# Nanobody designs against a Deinococcus DcrB-related protein

Target, a DcrB-related protein from Deinococcus (possibly one domain of it): MTTQYRPAFRLLTLSSLLLSAAALAYTDATDGFSVTAPTGWKQSSYPGTSVVFLAPKTVSAFNPNINVLVQAVPAGVTLKDYDAVTLDQITKLITDGKLISKKAVTLDGLKATQLNYTGRQGQYKLYFTQTYALVGKKAYVLTGTTIQGQQAALQPVMDGFVGAFKAKR

Starting nanobody, numbered sequentially rather than by an antibody scheme: QVQLVESGGGLVQPGGSLRLSCVDSRSISSYYVNNWYRQAPGKERELVAALNVFGVTKYADSVKGRFTISRDNAKNTVYLQMRDLKPEDTAVYYCNLFLPWVGEEYPWGQGTQVTVSS

Folding the sequences together gives this model.
């Protein structure tokens, strides 16, 4: 046990060793995955996603967030097919959508694609970092979003989130 | 500016059929998840059917086997074919578009009334 603590300095005078906060696991039995909540981020929900985590502080009134989406795909859809659909969505649906980079990566040992792109949503100029892989008839899609110019703050949190992701096989 | 226009509702007897249409003015619905929702008086809006960008469909248990969602890309139209209609299917039906990984929903249309009564 790590013996580290900081008792509240209020009405109690007990001294004890601070314990590091345990990372909060999220397991989604329905969609077949688990992740670890980024430290200090709050779990939330949004229709169509399995889970959303909100940053502890807003940036220019925008709440940076990371979400997990699980999408059904028919048999025979490849990662390359999925790439093509996603790139079309970026250019057709995202206002001022612009691909910054596309990288071959892994997600829980699976071949995966990382897309980094920008766009605009109302007054917000946004940066997106998205990693996805296909397992059977599912696509697991992990997306981090923040204000353009703040991606350096988001990316390490997103990388840790991606690194902790586990898909049920 | 995208507008969704629902049509095809009406009054029908139990056991009847209707086909609802949702027309997308900017021809972008094929890049979204396309949903049909319904809302009966005094109830919350509920998802009835969904069609994702890969052609995979999902249905509420209450309509499985009776309702079919489909898309005609040439007409920029999403359909909800309803068969074997029951009084409990009476509601205003709405289509919407959803881009799941961004988390934003498209604005709702005005809806189309379906009334099933003897």
């Amino acid at each position: 046990m790590t013996t580290q603590y900081r008792p509240a300095f209020r009405l109690l005078t007990l001294s004890s060793l601070l314990l590091s906060a345990a990372a909060l696991a999220y397991t989604d039995a329905t969609d077949g995955f688990s992740v670890t909540a980024p430290t200090g981020w709050k779990q939330s929900s949004y229709p169509g996603t399995s889970v959303v985590f909100l940053a502890p502080k807003t940036v220019s009134a925008f709440n940076p967030n990371i979400n997990v989406l699980v999408q059904a795909v028919p048999a025979g859809v490849t990662l390359k097919d999925y790439d093509a659909v996603t790139l079309d969505q970026i250019t057709k649906l995202i206002t001022d959508g612009k691909l910054i980079s596309k990288k071959a990566v892994t997600l829980d040992g699976l071949k995966a694609t990382q897309l980094n792109y920008t766009g605009r949503q109302g007054q917000y100029k946004l940066y997106f970092t998205q990693t996805y892989a296909l397992v059977g008839k599912k696509a697991y899609v992990l997306t981090g979003t923040t204000i353009q110019g703040q991606q350096a703050a988001l990316q390490p949190v997103m990388d840790g989130f991606v690194g902790a992701f586990k898909a049920k096989r | 500016q995208v507008q969704l226009v629902e049509s095809g509702g009406g009054l029908v007897q139990p056991g009847g059929s209707l086909r609802l249409s949702c027309v997308d003015s900017r021809s972008i619905s094929s890049y979204y998840v396309n949903n049909w929702y319904r809302q009966a008086p005094g109830k919350e809006r509920e998802l009835v059917a969904a069609l994702n960008v890969f052609g995979v469909t999902k249905y509420a248990d209450s309509v499985k086997g009776r309702f079919t969602i489909s898309r005609d890309n040439a007409k920029n139209t999403v359909y909800l074919q309803m068969r074997d209609l029951k009084p409990e299917d009476t509601a205003v039906y709405y289509c919407n578009l959803f881009l799941p990984w961004v988390g934003e929903e498209y604005p709702w249309g005005q809806g189309t009334q379906v009334t099933v009564s003897s």

All structures and binding outcomes here were predicted by computation, and none was measured.

## 1. Phe54→Met

Binder Phe54, in CDR2, lay against target Val73, Pro74, Val77, Tyr82 and Val85. Phe54→Met was predicted to reduce affinity, and the starting design was kept. The variant could not be placed reliably on the target. A flexible methionine probably filled this hydrophobic patch less well than a flat, rigid ring.

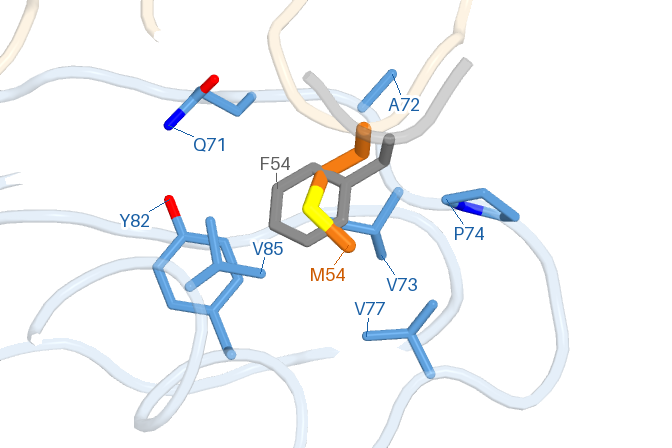
Phe54→Met near target Val73, Pro74, Val77, Tyr82 and Val85, with the old side chain gray, the new one orange and target residues blue. Only one of the repeated predictions is pictured each time, with dashes for its possible hydrogen bonds; a bond that most other predictions lack is treated as absent in the text.

## 2. Tyr32→Val, Asn52→Val and Gly103→Leu

In the binder, Tyr32 (CDR1) touched target Leu93, Asn52 (CDR2) hydrogen-bonded to the backbone of target Ala72, and the Gly103 backbone (CDR3) bonded to target Tyr46. The variant was expected to bind less avidly than the best design so far. No dependable complex emerged. Valine cannot make asparagine's side-chain bond, but the loss could not be assigned to any one substitution.

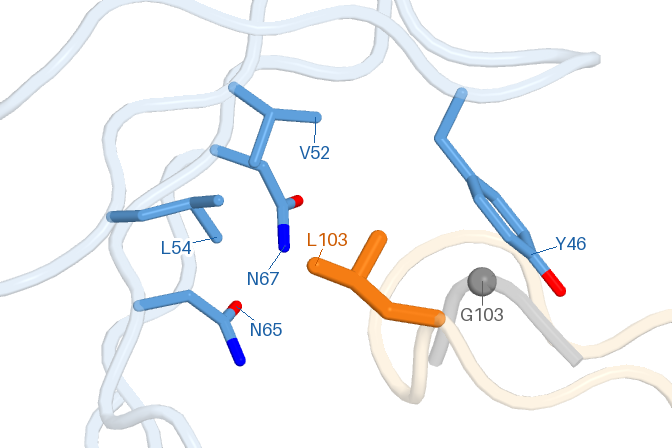
Gly103→Leu beside target Tyr46, Val52, Asn65 and Asn67.

## 3. Asn52→Tyr

This substitution replaced only the binder amide that bonded to the backbone of target Ala72. It made for a far worse predicted binder, with no trustworthy binding position. Tyrosine can form hydrogen bonds, but its hydroxyl sits at the end of a bulky ring and probably could not reach the same partner.

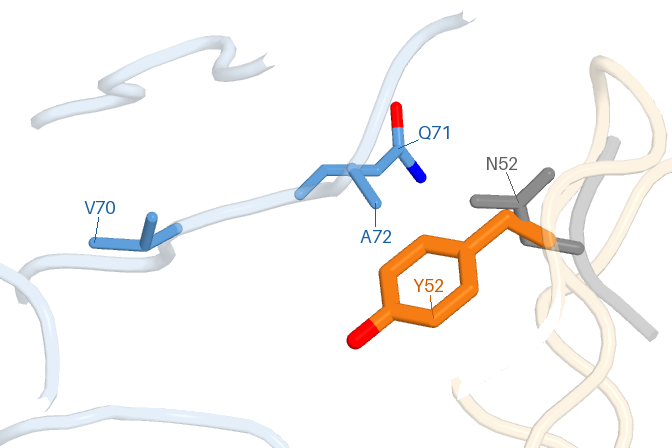
Asn52→Tyr beside target Val70, Gln71 and Ala72.

## 4. Tyr31→His

Binder Tyr31, in CDR1, rested on the target helix at Asp88, Lys92 and Leu93, and its backbone bonded to target Gln89. With histidine introduced, the modelled interaction persisted essentially unaltered, and tyrosine was retained. His31 kept the backbone bond, touched Lys92 and Leu93, and hydrogen-bonded to Asp88. The smaller ring apparently did much the same job.

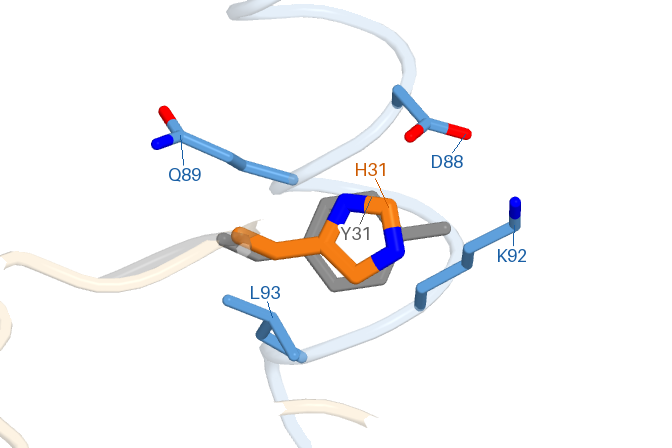
Tyr31→His beside target Asp88, Gln89, Lys92 and Leu93.

## 5. Tyr31→Asp

The same binder tyrosine, lying across target Asp88, Lys92 and Leu93, became aspartate. This was a strongly affinity-reducing change in the prediction, and the complex was left uncertain. Aspartate lacks a ring to cover the helix, and its charge may have been repelled by Asp88 despite the nearby Lys92.

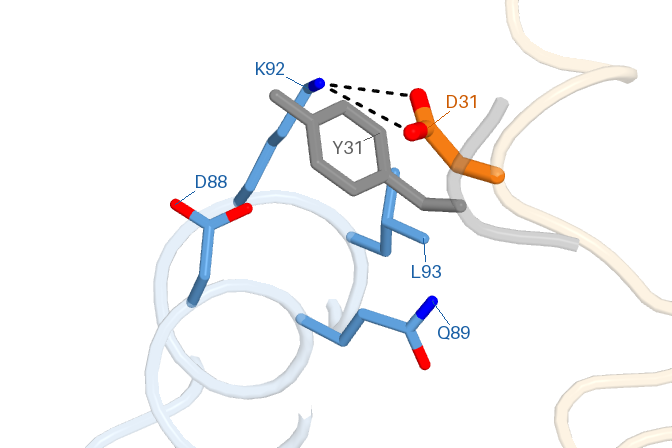
Tyr31→Asp beside target Asp88, Gln89, Lys92 and Leu93.

## 6. Asn52→Thr

Threonine took the place of binder Asn52, the hydrogen-bond partner of target Ala72. The variant was expected to bind far less avidly than the best design so far, and it had no reliable placement. Since a small polar residue fared as poorly as a large one, the position probably depended on the reach and geometry of the asparagine amide.

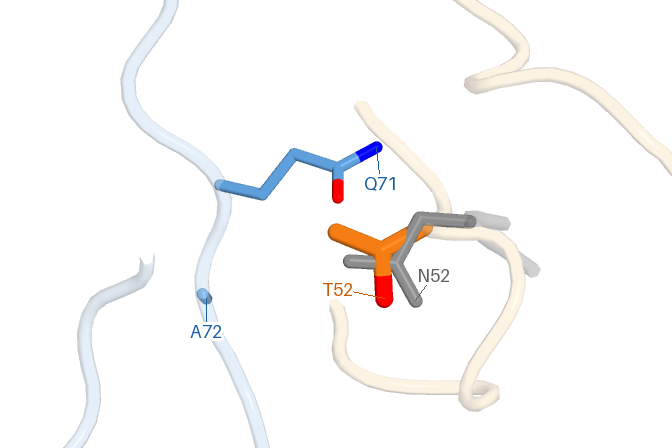
Asn52→Thr beside target Gln71 and Ala72.

## 7. Tyr31→Lys, Asn52→Ser and Phe98→Tyr

Binder Tyr31 covered the target helix, Asn52 bonded to target Ala72, and Phe98 in CDR3 lay along the target loop of Tyr46, Pro47 and Gly48. Together the substitutions made for a much worse computed binder, without a credible complex. Losing Asn52 might have been enough, judging by designs 3 and 6, so little could be learned about the other substitutions.

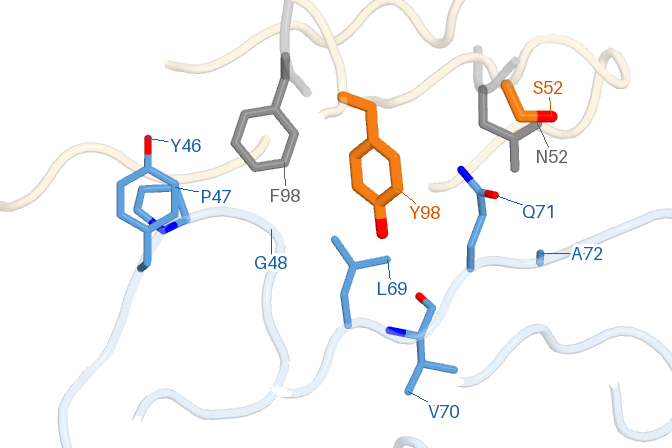
Phe98→Tyr and Asn52→Ser with target Tyr46, Pro47, Gly48, Leu69, Gln71 and Ala72.

## 8. Val56→Phe, Pro100→Ile and Glu104→Asp

Binder Val56 (CDR2) touched target Ala72, Val73 and Pro74. In CDR3, Pro100 sat on target Leu69, and Glu104 grazed target Tyr46 and Gln121. Once the substitutions were introduced, the predicted interaction weakened.

Phe56 kept the same partners, Ile100 only brushed Leu69 and its neighbors, and Asp104 made no consistent contact. The binder shifted, gaining some contacts around target Pro47, Thr49 and Leu69, while its Tyr31 left target Lys92 and Leu93. Removing the rigid proline may have reshaped CDR3, though this was not tested alone.

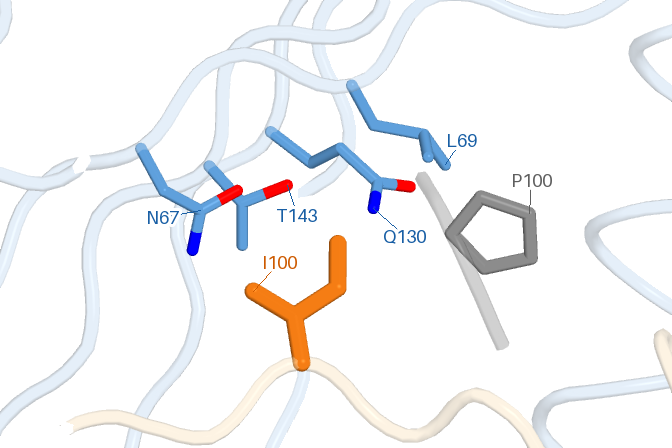
Pro100→Ile near target Asn67, Leu69, Gln130 and Thr143, with the old binder overlaid on the new pose.

## 9. Gly103→Leu

Binder Gly103 had only a backbone hydrogen bond to target Tyr46. Gly103→Leu was predicted to enhance affinity, and the variant became the best design so far.

Leu103 nestled against target Tyr46 and Val52, probably covering hydrophobic surface that glycine left bare. As the binder shifted, its Glu104 backbone bonded to Tyr46. Binder Trp101 left target Leu69 but gained contact with target Thr143 and a backbone bond to target Asn67. In hindsight, the loss in design 2 likely came from one or both valines.

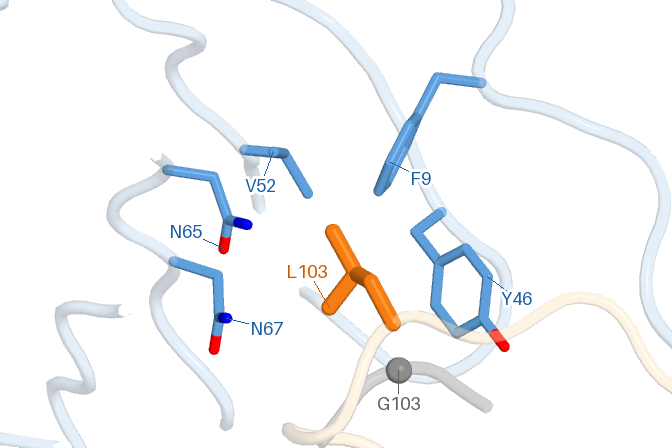
Gly103→Leu among target Phe9, Tyr46, Val52, Asn65 and Asn67.

## 10. Glu105→Gln

Binder Glu105, in CDR3, had no lasting contact with the target. The glutamine variant was expected to bind less avidly than the best design so far, and it was dropped. Gln105 skimmed target Tyr46 and Gln121. Other contacts came and went, with binder Trp101 leaving target Gln89 and binder Leu99 reaching target Ile94. These changes did not clearly explain the result.

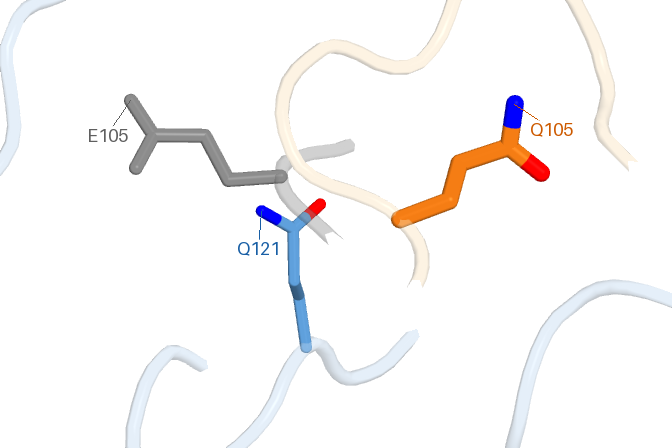
Glu105→Gln near target Gln121, with the old binder overlaid on the new pose.

## 11. Val56→Phe, Leu103→Val and Glu104→Gln

Binder Val56 lay against target Ala72, Val73 and Pro74, and Leu103 against target Tyr46 and Val52. Binder Glu104 touched target Gln121 and bonded through its backbone to Tyr46. The combination made for a far worse predicted binder.

The new residues kept those contacts, with Val103 also reaching target Asn65 and Asn67 and Gln104 hydrogen-bonding to Gln121. However, the binder moved, and its Tyr31, Phe98 and Trp101 lost target Asp88, Tyr46 and Gln89, respectively. Local gains may have come at the expense of the overall fit, but no single cause was isolated.

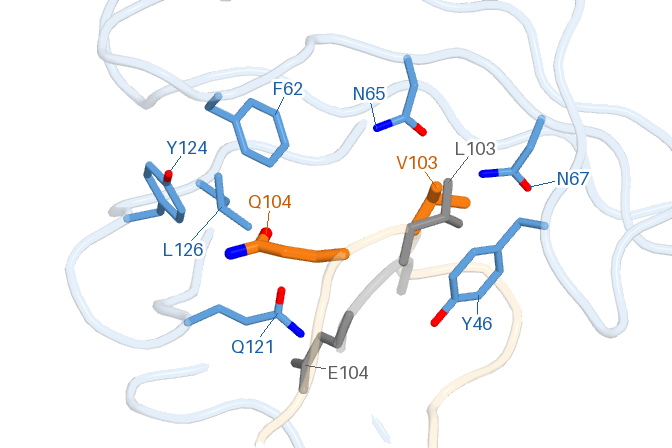
Leu103→Val and Glu104→Gln near target Tyr46, Asn65, Asn67 and Gln121.

## 12. Val33→Glu, Phe98→Val and Val102→Ala

Binder Val33 (CDR1) lightly touched target Gln71, Phe98 lay along target Tyr46, Pro47 and Gly48, and Val102 (CDR3) grazed target Ile94 and Gln121. With these substitutions the modelled interaction strengthened, and all three were carried forward.

Glu33 had no stable partner, Val98 only brushed Tyr46 and Pro47, and the Ala102 backbone bonded to Gln121. The binder shifted so that its Pro100 met Gly48 and its Trp101 met target Leu69 and Ile94, while losing a hydrogen bond to target Tyr117. Smaller side chains may have let CDR3 settle more closely, although the gain belonged to the set as a whole.

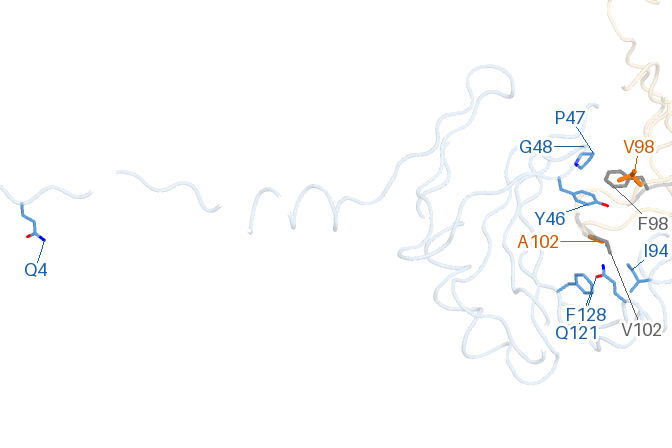
Phe98→Val and Val102→Ala near target Tyr46, Pro47, Gly48, Ile94 and Gln121.

## 13. Ile28→Thr, Asn52→Lys and Pro100→Asp

Binder Ile28 (CDR1) touched target Leu93, Asn52 bonded to target Gln71 and the Ala72 backbone, and Pro100 sat on target Gly48 and Leu69. The combined change was predicted to reduce affinity and was not kept.

Thr28 merely skimmed target Lys92, Lys52 found no regular partner, and Asp100 kept proline's contacts. Binder Glu33 picked up a bond to Gln71, but binder Tyr31 lost target Asp88 and Gln89. The missing Asn52 bonds were one plausible cause, and a charge beside hydrophobic Leu69 was another.

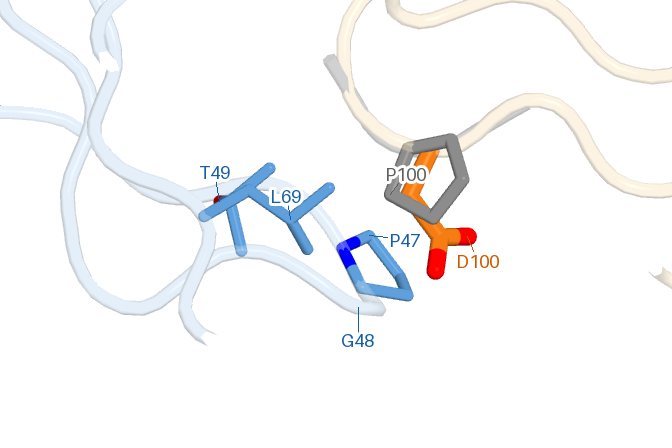
Pro100→Asp beside target Pro47, Gly48, Thr49 and Leu69.

## 14. Asn52→Gly, Phe54→Met and Val56→Leu

In the binder's CDR2, Asn52 bonded to target Gln71 and Ala72, Phe54 covered the target patch including Val73, Tyr82 and Val85, and Val56 touched target Ala72, Val73 and Pro74. The variant was expected to bind far less avidly than the best design so far. Its position on the target was unresolved. It probably suffered from losing both the amide and the ring, as earlier single substitutions had suggested, while the effect of Leu56 remained unknown.

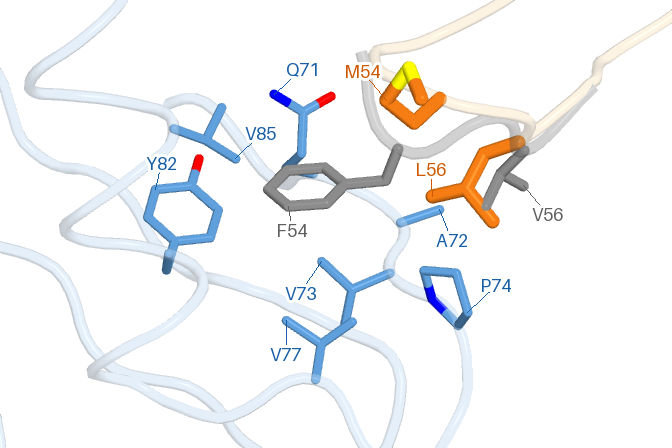
Phe54→Met and Val56→Leu near target Val73, Pro74, Val77, Tyr82 and Val85, with the variant overlaid on the earlier design's pose.

## 15. Leu103→Glu

Binder Leu103 sat against target Tyr46, Val52, Asn65 and Asn67. Glutamate made for a far worse predicted binder. The binder shifted, and Glu103 left that site, making only faint contact with target Tyr124. Burying a carboxylate against Tyr46 and Val52 was probably too costly, consistent with the gain from leucine in design 9.

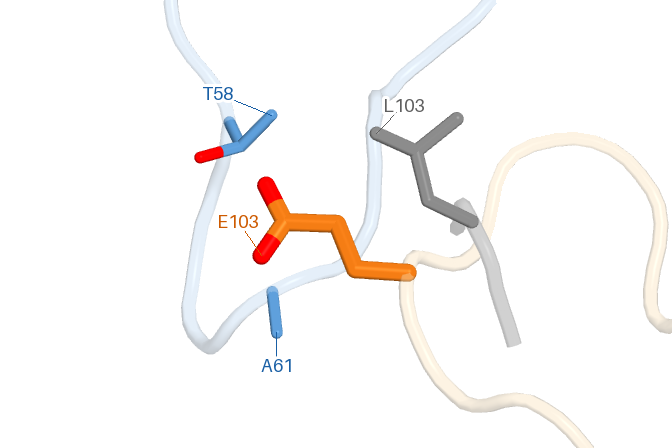
Leu103→Glu with target Thr58 and Ala61, the old binder overlaid on the new pose.

## 16. Tyr31→Phe

Binder Tyr31 lay across target Asp88, Lys92 and Leu93, with a hydrogen bond to Lys92 and a backbone bond to target Gln89. Once phenylalanine was introduced, the computed interaction stayed about the same, and tyrosine was retained. Phe31 kept everything except the bond to Lys92. Together with the histidine and aspartate results, this suggested that the ring mattered more than the hydroxyl.

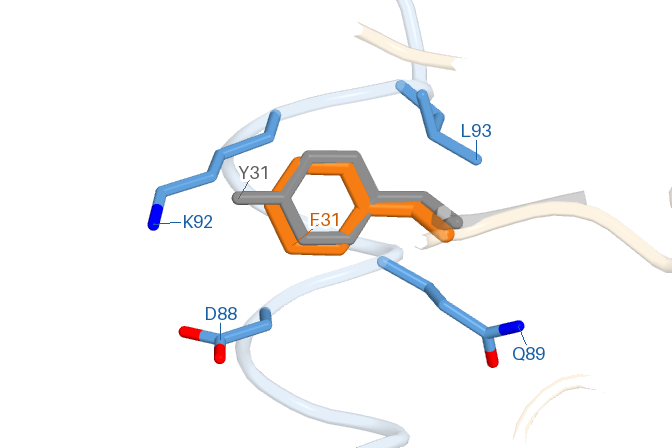
Tyr31→Phe beside target Asp88, Gln89, Lys92 and Leu93.

## 17. Glu104→Lys

Binder Glu104 held target Tyr46 through a backbone hydrogen bond. Glu104→Lys was an affinity-enhancing change in the prediction and was kept. Lys104 preserved that bond and added one to the backbone of target Leu93, while binder Trp101 gained a bond to target Gln89. Lysine's long side chain can donate a hydrogen bond to a backbone carbonyl, which glutamate cannot, and this probably explained the gain.

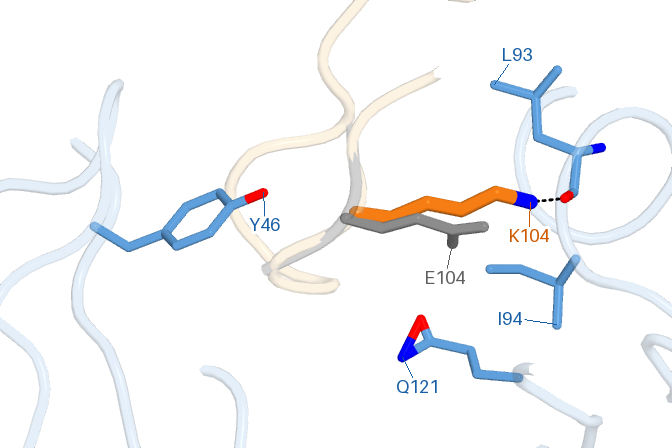
Glu104→Lys among target Tyr46, Leu93, Ile94 and Gln121.

## The best design and what the target favors

Design 17 was the best overall, carrying Val33→Glu, Phe98→Val, Val102→Ala, Gly103→Leu and Glu104→Lys. It was predicted to bind far better than the starting nanobody, with a confidently modelled interface.

Final sequence: QVQLVESGGGLVQPGGSLRLSCVDSRSISSYYENNWYRQAPGKERELVAALNVFGVTKYADSVKGRFTISRDNAKNTVYLQMRDLKPEDTAVYYCNLVLPWALKEYPWGQGTQVTVSS

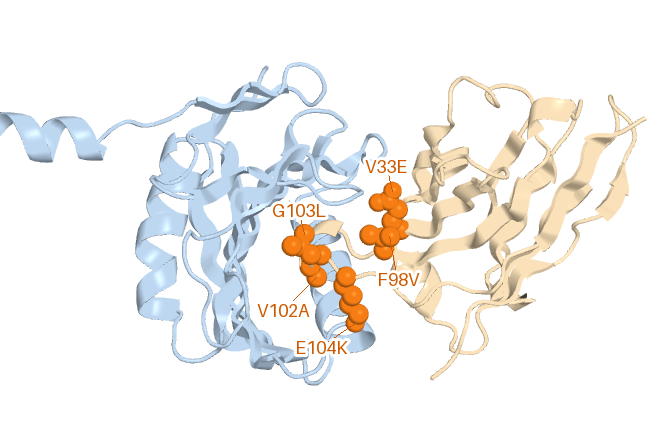
The final complex, with the target pale blue, the binder pale orange and side chains that differ from the start as orange spheres.

In CDR1, the predictions favored a ring at binder position 31 against the target helix, with tyrosine, histidine and phenylalanine about equal. In CDR2, they favored Asn52 for bonding to target Gln71 and Ala72, and Phe54 for the hydrophobic patch around target Val73, Tyr82 and Val85.

In CDR3, they favored hydrophobic Leu103 against target Tyr46 and Val52, and Lys104 reaching the target Leu93 backbone. Small residues at binder positions 98 and 102 were supported only as a set with Glu33. Binder Trp101 made broad contact, including target Leu69, Ile94 and Tyr117, but was never varied.

The predictions argued against acidic residues at binder positions 31 and 103, methionine at 54, glutamine at 105 and every tested replacement of Asn52. Designs that replaced Pro100 or enlarged Val56 also fared worse, though always alongside other substitutions.